Substitutions in a nanobody modeled against a VapC toxin

The starting design was a nanobody (VHH) that sat against its target using all three CDR loops and several framework residues. The target was a VapC family toxin of a type II toxin-antitoxin system from a Chloroflexota bacterium. All structures and binding effects described here were computed, and none has been checked by experiment.

Target sequence: MKRVVLDATGLISWFGPGGGRNRLRTEYEQGLLTVVAHRQLTESVLATLAASGTWERDRLIRVASELDRLDFELHEPPIAEVAGWIARGLTADQARSAALASSMDLSLVTADPDVLSQAGTVAGSS

Starting nanobody: QVQLQESGGGLVQAGGSLRLSCAASGNKPLLDYMGWYRQAPGKEREFVAAIRRNGTTSYADSVKGRFTISRDNAKNTVYLQMNSLKPEDTAVYYCASFFGLYWGQGTQVTVSS

Modelled complex:
């Protein structure tokens, strides 16, 4: 079973116009891979969407319902590794995802060029 | 609200070059991340390249070294320079913003052998 870490920006792409055609999402829904994430990923996605300033309450609640149905493998990353990634310039949320990837020897799927630039040893594009 | 308008697609011979443009408008935070995706007939959408307002870039492995993404922040325009084109680059190319949440209508790129 293939396993990948997915961060908030990688998951946000699932809700765009081509979201149902996203390869990672398709493989996940078909049972071909397991998505690994930190325990606060759902809140990070909602916070990112809400920060855009253009999302109605009903739309955010519908996304939250979709997120609640996801069956991701949730882990708490080692705090020392999170701190190391923060020191390299990642935000706390990005660092949690990078720390999971490095500590579990898994690839990190992200849509954020900053993460790809600073965590390129573990990160791949989505 | 975001509006994305792609241009520059067309027919080109293998080995040739093409430059795509994406004119963007909308709330500034929604335009910080800009990127290109592509979709060939019968295939799933795939990431091509992305760029932040600060200039940080990323590329899919399949295009690295051949494609260059750039942006003009004064014009809110993002470009994709595509060199050494191959038939497998044939697809509709979509401009996207905000990590792929917003999309343009796409522009067709066809690479003949």
């Amino acid at each position: 079973m293939k396993r990948v870490v997915l961060d908030a920006t990688g998951l946000i792409s699932w809700f765009g116009p081509g979201g149902g055609r996203n390869r990672l999402r398709t493989e996940y829904e078909q049972g071909l891979l397991t998505v690994v994430a930190h325990r606060q990923l759902t809140e990070s996605v909602l916070a990112t969407l809400a920060a855009s300033g253009t999302w109605e309450r009903d739309r955010l609640i519908r996304v939250a319902s979709e997120l609640d149905r996801l069956d991701f493998e949730l882990h708490e990353p080692p705090i020392a590794e999170v701190a190391g990634w923060i020191a390299r310039g990642l935000t706390a949320d990005q660092a949690r995802s990078a720390a999971l990837a490095s500590s579990m020897d898994l690839s990190l799927v992200t849509a954020d060029p900053d993460v790809l630039s600073q965590a390129g040893t573990v990160a791949g594009s989505s | 609200q975001v509006q994305l308008q792609e241009s520059g697609g067309g027919l080109v011979q293998a080995g040739g070059s093409l430059r795509l443009s994406c004119a963007a408008s909308g709330n500034k935070p929604l335009l910080d991340y800009m990127g290109w995706y592509r979709q060939a007939p019968g295939k799933e959408r795939e990431f091509v390249a992305a760029i932040r307002r600060n200039g940080t870039t990323s590329y899919a492995d399949s295009v690295k070294g051949r494609f260059t993404i750039s942006r003009d922040n004064a014009k809110n325009t993002v470009y994709l320079q595509m060199n050494s084109l191959k038939p497998e680059d044939t697809a509709v190319y979509y401009c996207a913003s905000f990590f792929g949440l917003y999309w343009g209508q796409g522009t067709q790129v066809t690479v003949s052998s």

Numbering runs sequentially along each chain rather than following an antibody scheme. In CDR1, Leu30 lay against target Ser52 and Tyr33 against target Pro113. In CDR2, Arg52 formed salt bridges with target Asp112 and Asp114, while Thr56 and Ser58 gathered around target Pro113. In CDR3, Phe98 met target Thr48 and Ser52, Phe99 met target Thr9, Ala111 and Asp112, and Leu101 met target Phe15 and Trp55. Framework residues Glu44, Arg45 and Trp103 lined the target stretch from Pro17 to Arg23.

Each candidate was made from the working design, the best so far, and compared with it. All substitutions were in the nanobody.

Candidate 1. S58G was predicted to be helpful. In CDR2, Ser58 had rested on target Pro113 and Leu116, which glycine only grazed. Nanobody Tyr33 gained contact with target Ala111, while Phe99 lost contact with target Asp112. Removing a polar side chain from this nonpolar patch may have let the surfaces settle differently. Gly58 was carried forward.

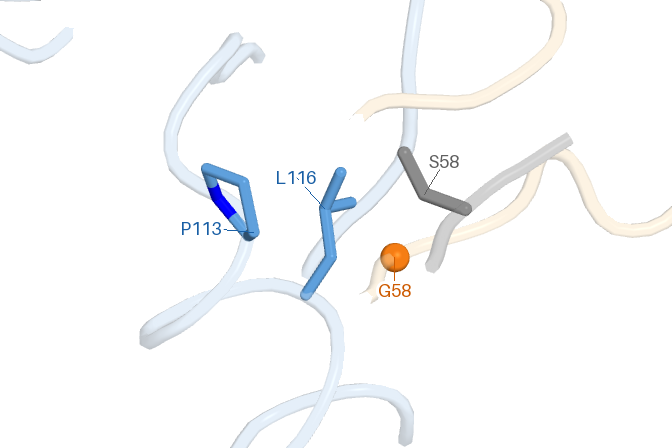
S58G beside target Pro113 and Leu116, with the old side chain in gray, the new one in orange and target residues in blue. The close-ups each come from a single predicted structure, whose polar contacts are dashed; the text follows the consensus of the predictions, so the two can differ.

Candidate 2. With F99L, computed binding went down sharply. In the working design, this CDR3 phenylalanine lay across target Thr9, Ile12 and Thr48. Leucine kept the first two but missed Thr48, suggesting that it was too small for the site. Nanobody Tyr33 also lost target Ala111, and Arg52 lost its salt bridge to target Asp112. New framework contacts did not compensate, and Phe99 stayed.

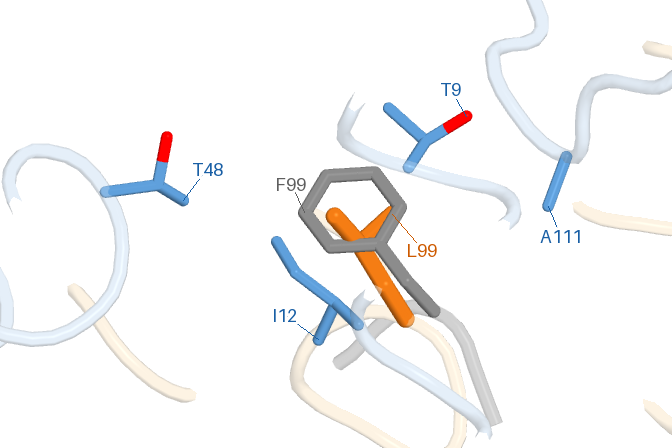
F99L with target Thr9, Ile12, Thr48 and Ala111.

Candidate 3. F99Y scored above the working design. Tyrosine covered the same target residues as phenylalanine, while nanobody Arg52 added packing against target Asp114 and Trp103 against target Pro17. A ring with a polar tip may suit a site bordered by threonines, although no hydrogen bond from the hydroxyl was identified. Tyr99 was adopted.

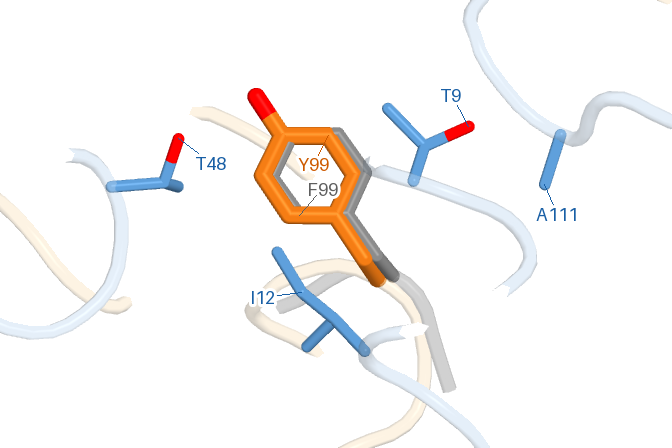
F99Y with target Thr9, Ile12, Thr48 and Ala111.

Candidate 4. Computed binding went up with L30E+L101I. In CDR1, Leu30 had simply leaned on target Ser52. Glutamate kept that contact and hydrogen-bonded to target Ser52, Thr54 and Trp55, all of which offer donors to a carboxylate. In CDR3, Ile101 retained leucine's contacts with target Phe15 and Trp55 and added Ile12 and Leu49, a hydrophobic cluster suited to a branched side chain. Nanobody Arg45 also gained a hydrogen bond to the backbone of target Pro17. Either substitution could have supplied the gain, and both were kept.

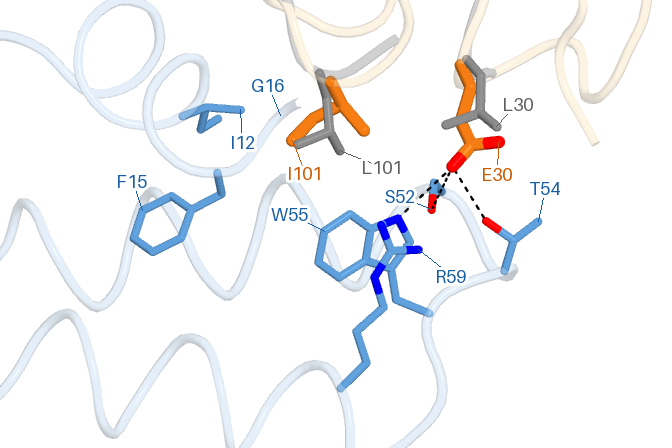
L30E+L101I with target Ile12, Phe15, Gly16, Ser52, Thr54, Trp55 and Arg59.

Candidate 5. Y99L was predicted to be very harmful. Leucine preserved tyrosine's backbone hydrogen bond with target Ser13 and its packing on Thr9 and Ile12, but again fell short of Thr48. Nanobody Tyr33 came away from target Ala111, and Glu30 lost its hydrogen bond to target Trp55. The ring at position 99 therefore seemed to support contacts well beyond its own, and Tyr99 was retained.

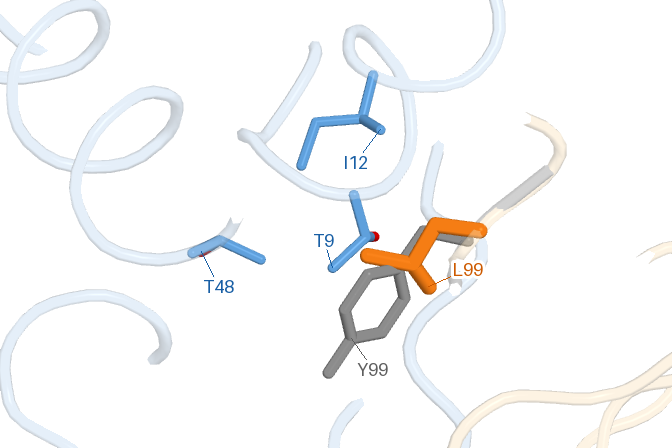
Y99L with target Thr9, Ile12 and Thr48.

Candidate 6. P29A was predicted to be harmless, with no clear benefit. Pro29 in CDR1 had only brushed target Ser52, and alanine sat more firmly against it. Apparently neither this extra contact nor proline's rigidity mattered much. The working design kept Pro29.

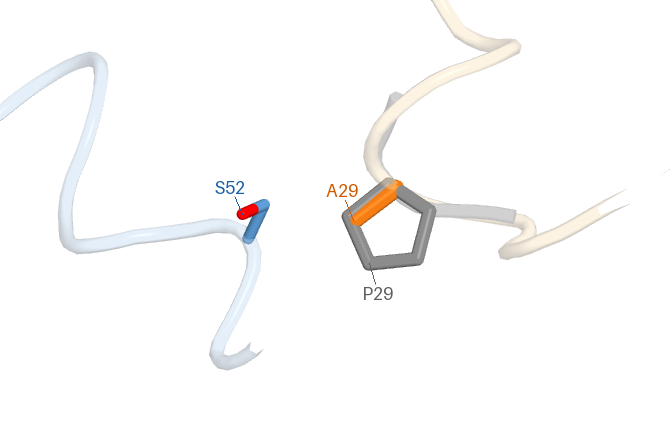
P29A beside target Ser52.

Candidate 7. T56V+Y99F scored below the working design. Each substitution removed a hydroxyl while preserving local contacts: Val56 in CDR2 still met target Pro113 and Asp114, and Phe99 still met target Thr9, Ile12 and Thr48. However, nanobody Tyr33 and Arg45 lost their hydrogen bonds to the backbone of target Ala111 and Pro17, respectively. The result agreed with the earlier preference for tyrosine over phenylalanine, leaving valine's share unknown. Neither was kept.

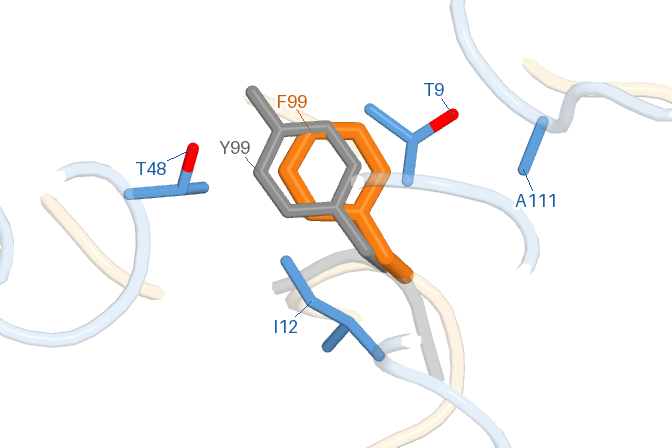
Y99F with target Thr9, Ile12, Thr48 and Ala111.

Candidate 8. Y33K+G100I sent computed binding far down. Tyr33 in CDR1 had packed against target Ala111 and Pro113 and hydrogen-bonded to the Ala111 backbone. Gly100 in CDR3 had skimmed target Ser13, Gly16 and Pro17. The candidate could not be placed reliably on the target, so its contacts were unknown. Losing the flat ring, crowding the glycine site, or both could have been responsible. The pair was discarded.

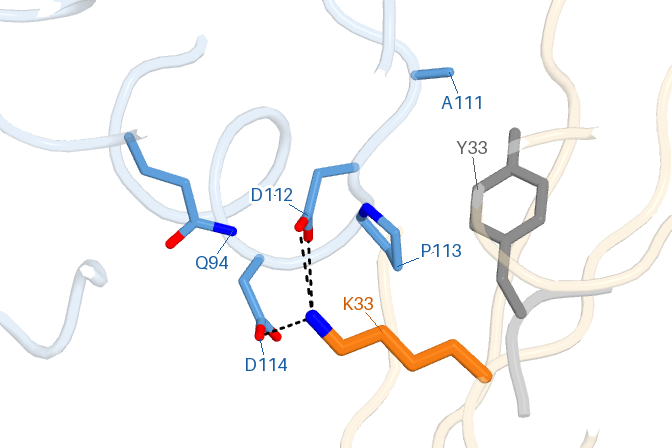
Y33K with target Gln94, Ala111, Asp112, Pro113 and Asp114.

Candidate 9. G55R left computed binding about level. Neither glycine nor arginine at this CDR2 position made lasting contact with the target, which probably explains why a large charged side chain was tolerated. The working design was unchanged.

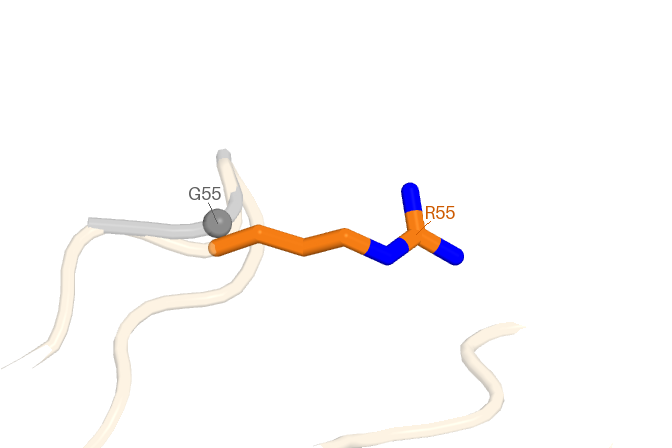
G55R, with no target residue close enough to be drawn.

Candidate 10. A50L+Y59Q scored far below the working design. In CDR2, Ala50 had touched only target Pro113, whereas leucine also reached Ala111 and Leu116. Gln59 gave up tyrosine's faint contact with target Leu116. Nanobody Phe47 lost its packing on target Ala111, and Tyr33 and Arg45 lost hydrogen bonds to the target backbone, despite a new one from Thr56 to target Asp114. The larger leucine may have displaced its neighbors, but a role for glutamine could not be excluded. Both were dropped.

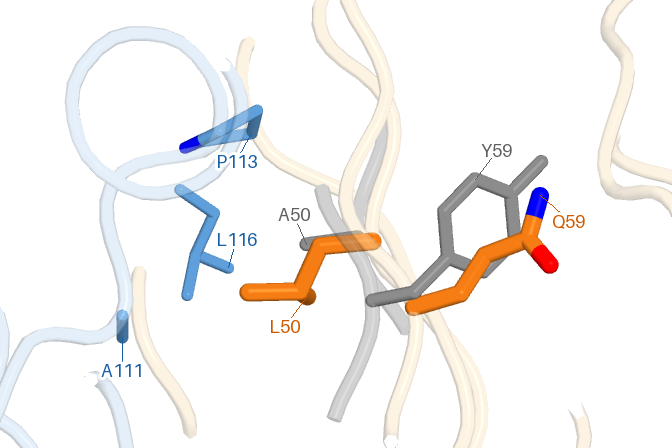
A50L+Y59Q with target Ala111, Pro113 and Leu116.

Candidate 11. K28S was predicted to be neutral. This CDR1 position had no persistent target contact as either lysine or serine, so the charge seemed to contribute little. Lys28 stayed.

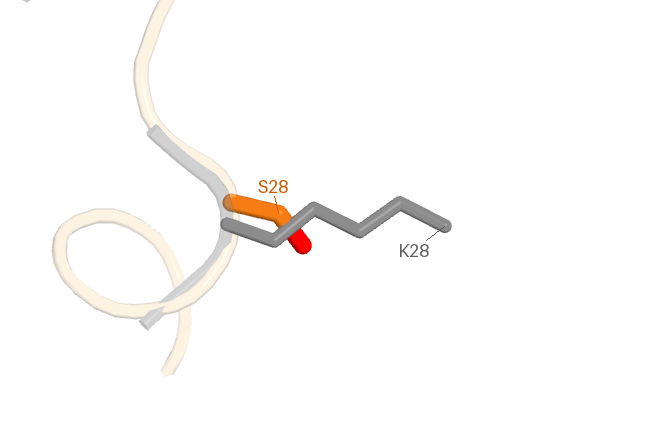
K28S, with no target residue close enough to be drawn.

Candidate 12. Y33W+G55R raised computed binding. Like tyrosine, Trp33 packed against target Ala111 and Pro113 and hydrogen-bonded to the Ala111 backbone. Arg55 again made no lasting contact. Since G55R alone had been neutral, tryptophan was the likely source of the gain. Its contact partners were unchanged, but the broader indole may have covered them better while still providing a hydrogen-bond donor. Both substitutions entered the working design.

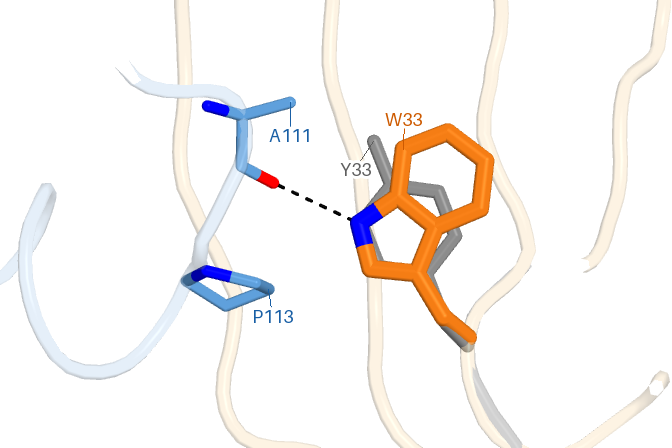
Y33W with target Ala111 and Pro113.

Candidate 13. G100N+Y102F was predicted to be strongly harmful. The nanobody shifted on the target, and Asn100 met target Ala111 instead of lying near Ser13, Gly16 and Pro17. Phe102, also in CDR3, lost tyrosine's light contacts with target Thr54, Trp55 and Arg59. Nanobody Tyr99 gained contacts with target Ala111 and Asp112, but Asn27 lost its hold on target Ser52 and Thr54, and Glu30 stopped packing on Ser52. A side chain at position 100 may not fit the earlier pose, though the missing hydroxyl at 102 could also have mattered. Neither was adopted.

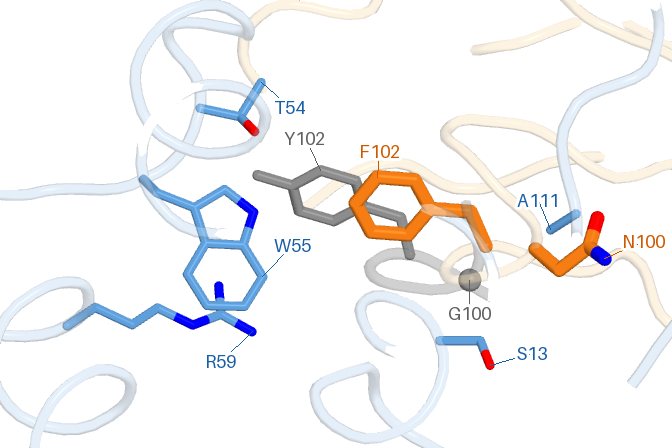
G100N+Y102F with target Ser13, Thr54, Trp55, Arg59 and Ala111.

Candidate 14. Y99L, now in the presence of Trp33, scored far below the working design. Tyr99 had spanned target Thr9, Ile12 and Thr48, but with leucine no dependable binding arrangement emerged. Tryptophan at 33 evidently could not offset the loss of this ring, and Tyr99 remained.

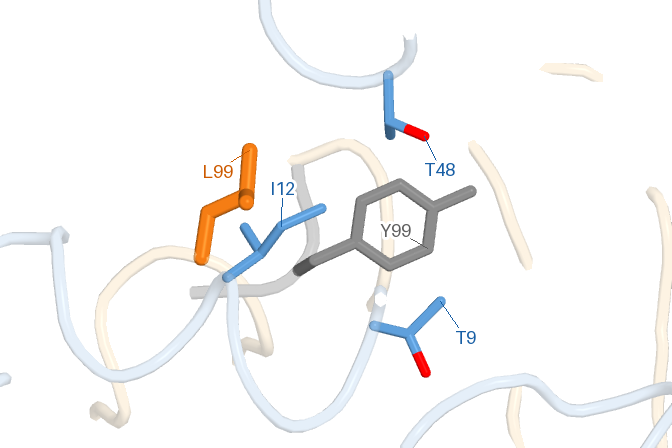
Y99L with target Thr9, Ile12 and Thr48.

Candidate 15. Y59F made little difference to computed binding. Tyrosine had grazed target Leu116, and phenylalanine grazed both Leu116 and Ala123. The hydroxyl appeared dispensable at this edge of the interface. The working design kept Tyr59.

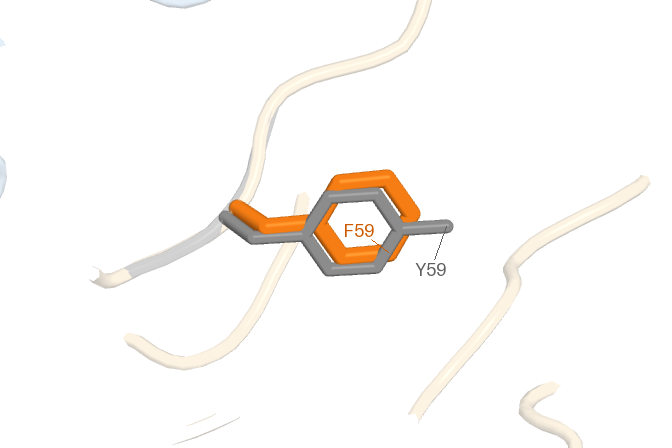
Y59F, with no target residue close enough to be drawn.

Candidate 16. Computed binding dropped steeply with Y99H+G100R. The model gave no trustworthy placement, so new contacts could not be assigned. Histidine offered a smaller, more polar ring for the site at target Thr9, Ile12 and Thr48, while arginine added bulk where glycine had lain near target Ser13, Gly16 and Pro17. Either could have disrupted the fit of CDR3, and both were discarded.

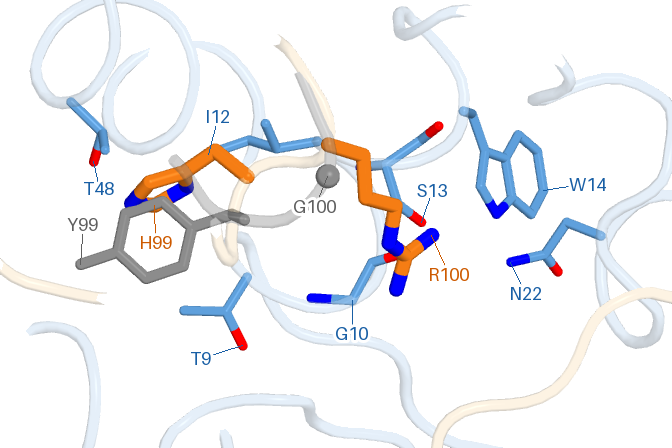
Y99H+G100R laid onto the earlier design's pose, with target Thr9, Gly10, Ile12, Ser13, Trp14, Asn22 and Thr48.

The best design overall was candidate 12, carrying L30E+Y33W+G55R+S58G+F99Y+L101I. Its predicted binding was far better than that of the start, and its interface was modeled with confidence.

Final nanobody: QVQLQESGGGLVQAGGSLRLSCAASGNKPELDWMGWYRQAPGKEREFVAAIRRNRTTGYADSVKGRFTISRDNAKNTVYLQMNSLKPEDTAVYYCASFYGIYWGQGTQVTVSS

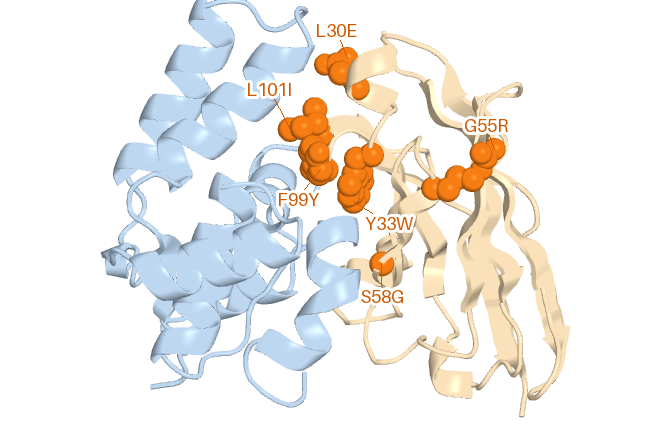
The final complex, with the target in pale blue, the nanobody in pale orange and side chains that differ from the start as orange spheres.

Against this target, the predictions favored an aromatic ring at nanobody position 99, with tyrosine the best tried, spanning target Thr9, Ile12 and Thr48. Beside it, Phe98 and Ile101 supplied hydrophobic cover for target Leu49 and Trp55. Glu30 provided hydrogen-bond acceptors for target Ser52, Thr54 and Trp55, although its benefit was never separated from that of Ile101.

Around target Ala111 to Leu116, the predictions favored a broad ring with a hydrogen-bond donor at nanobody position 33 and glycine over serine at 58. Arg52 paired with target Asp112 and Asp114, while framework residues 44 to 46 held the target stretch from Pro17 to Thr26, though these nanobody residues were never varied. The substitutions tried singly at 28, 29, 55 and 59 had little computed effect.

The clearest thing to avoid was leucine at 99, which was predicted to be very harmful in every background. Replacing Gly100, enlarging Ala50 and putting lysine at 33 also accompanied large predicted losses, but each was tried only alongside another substitution.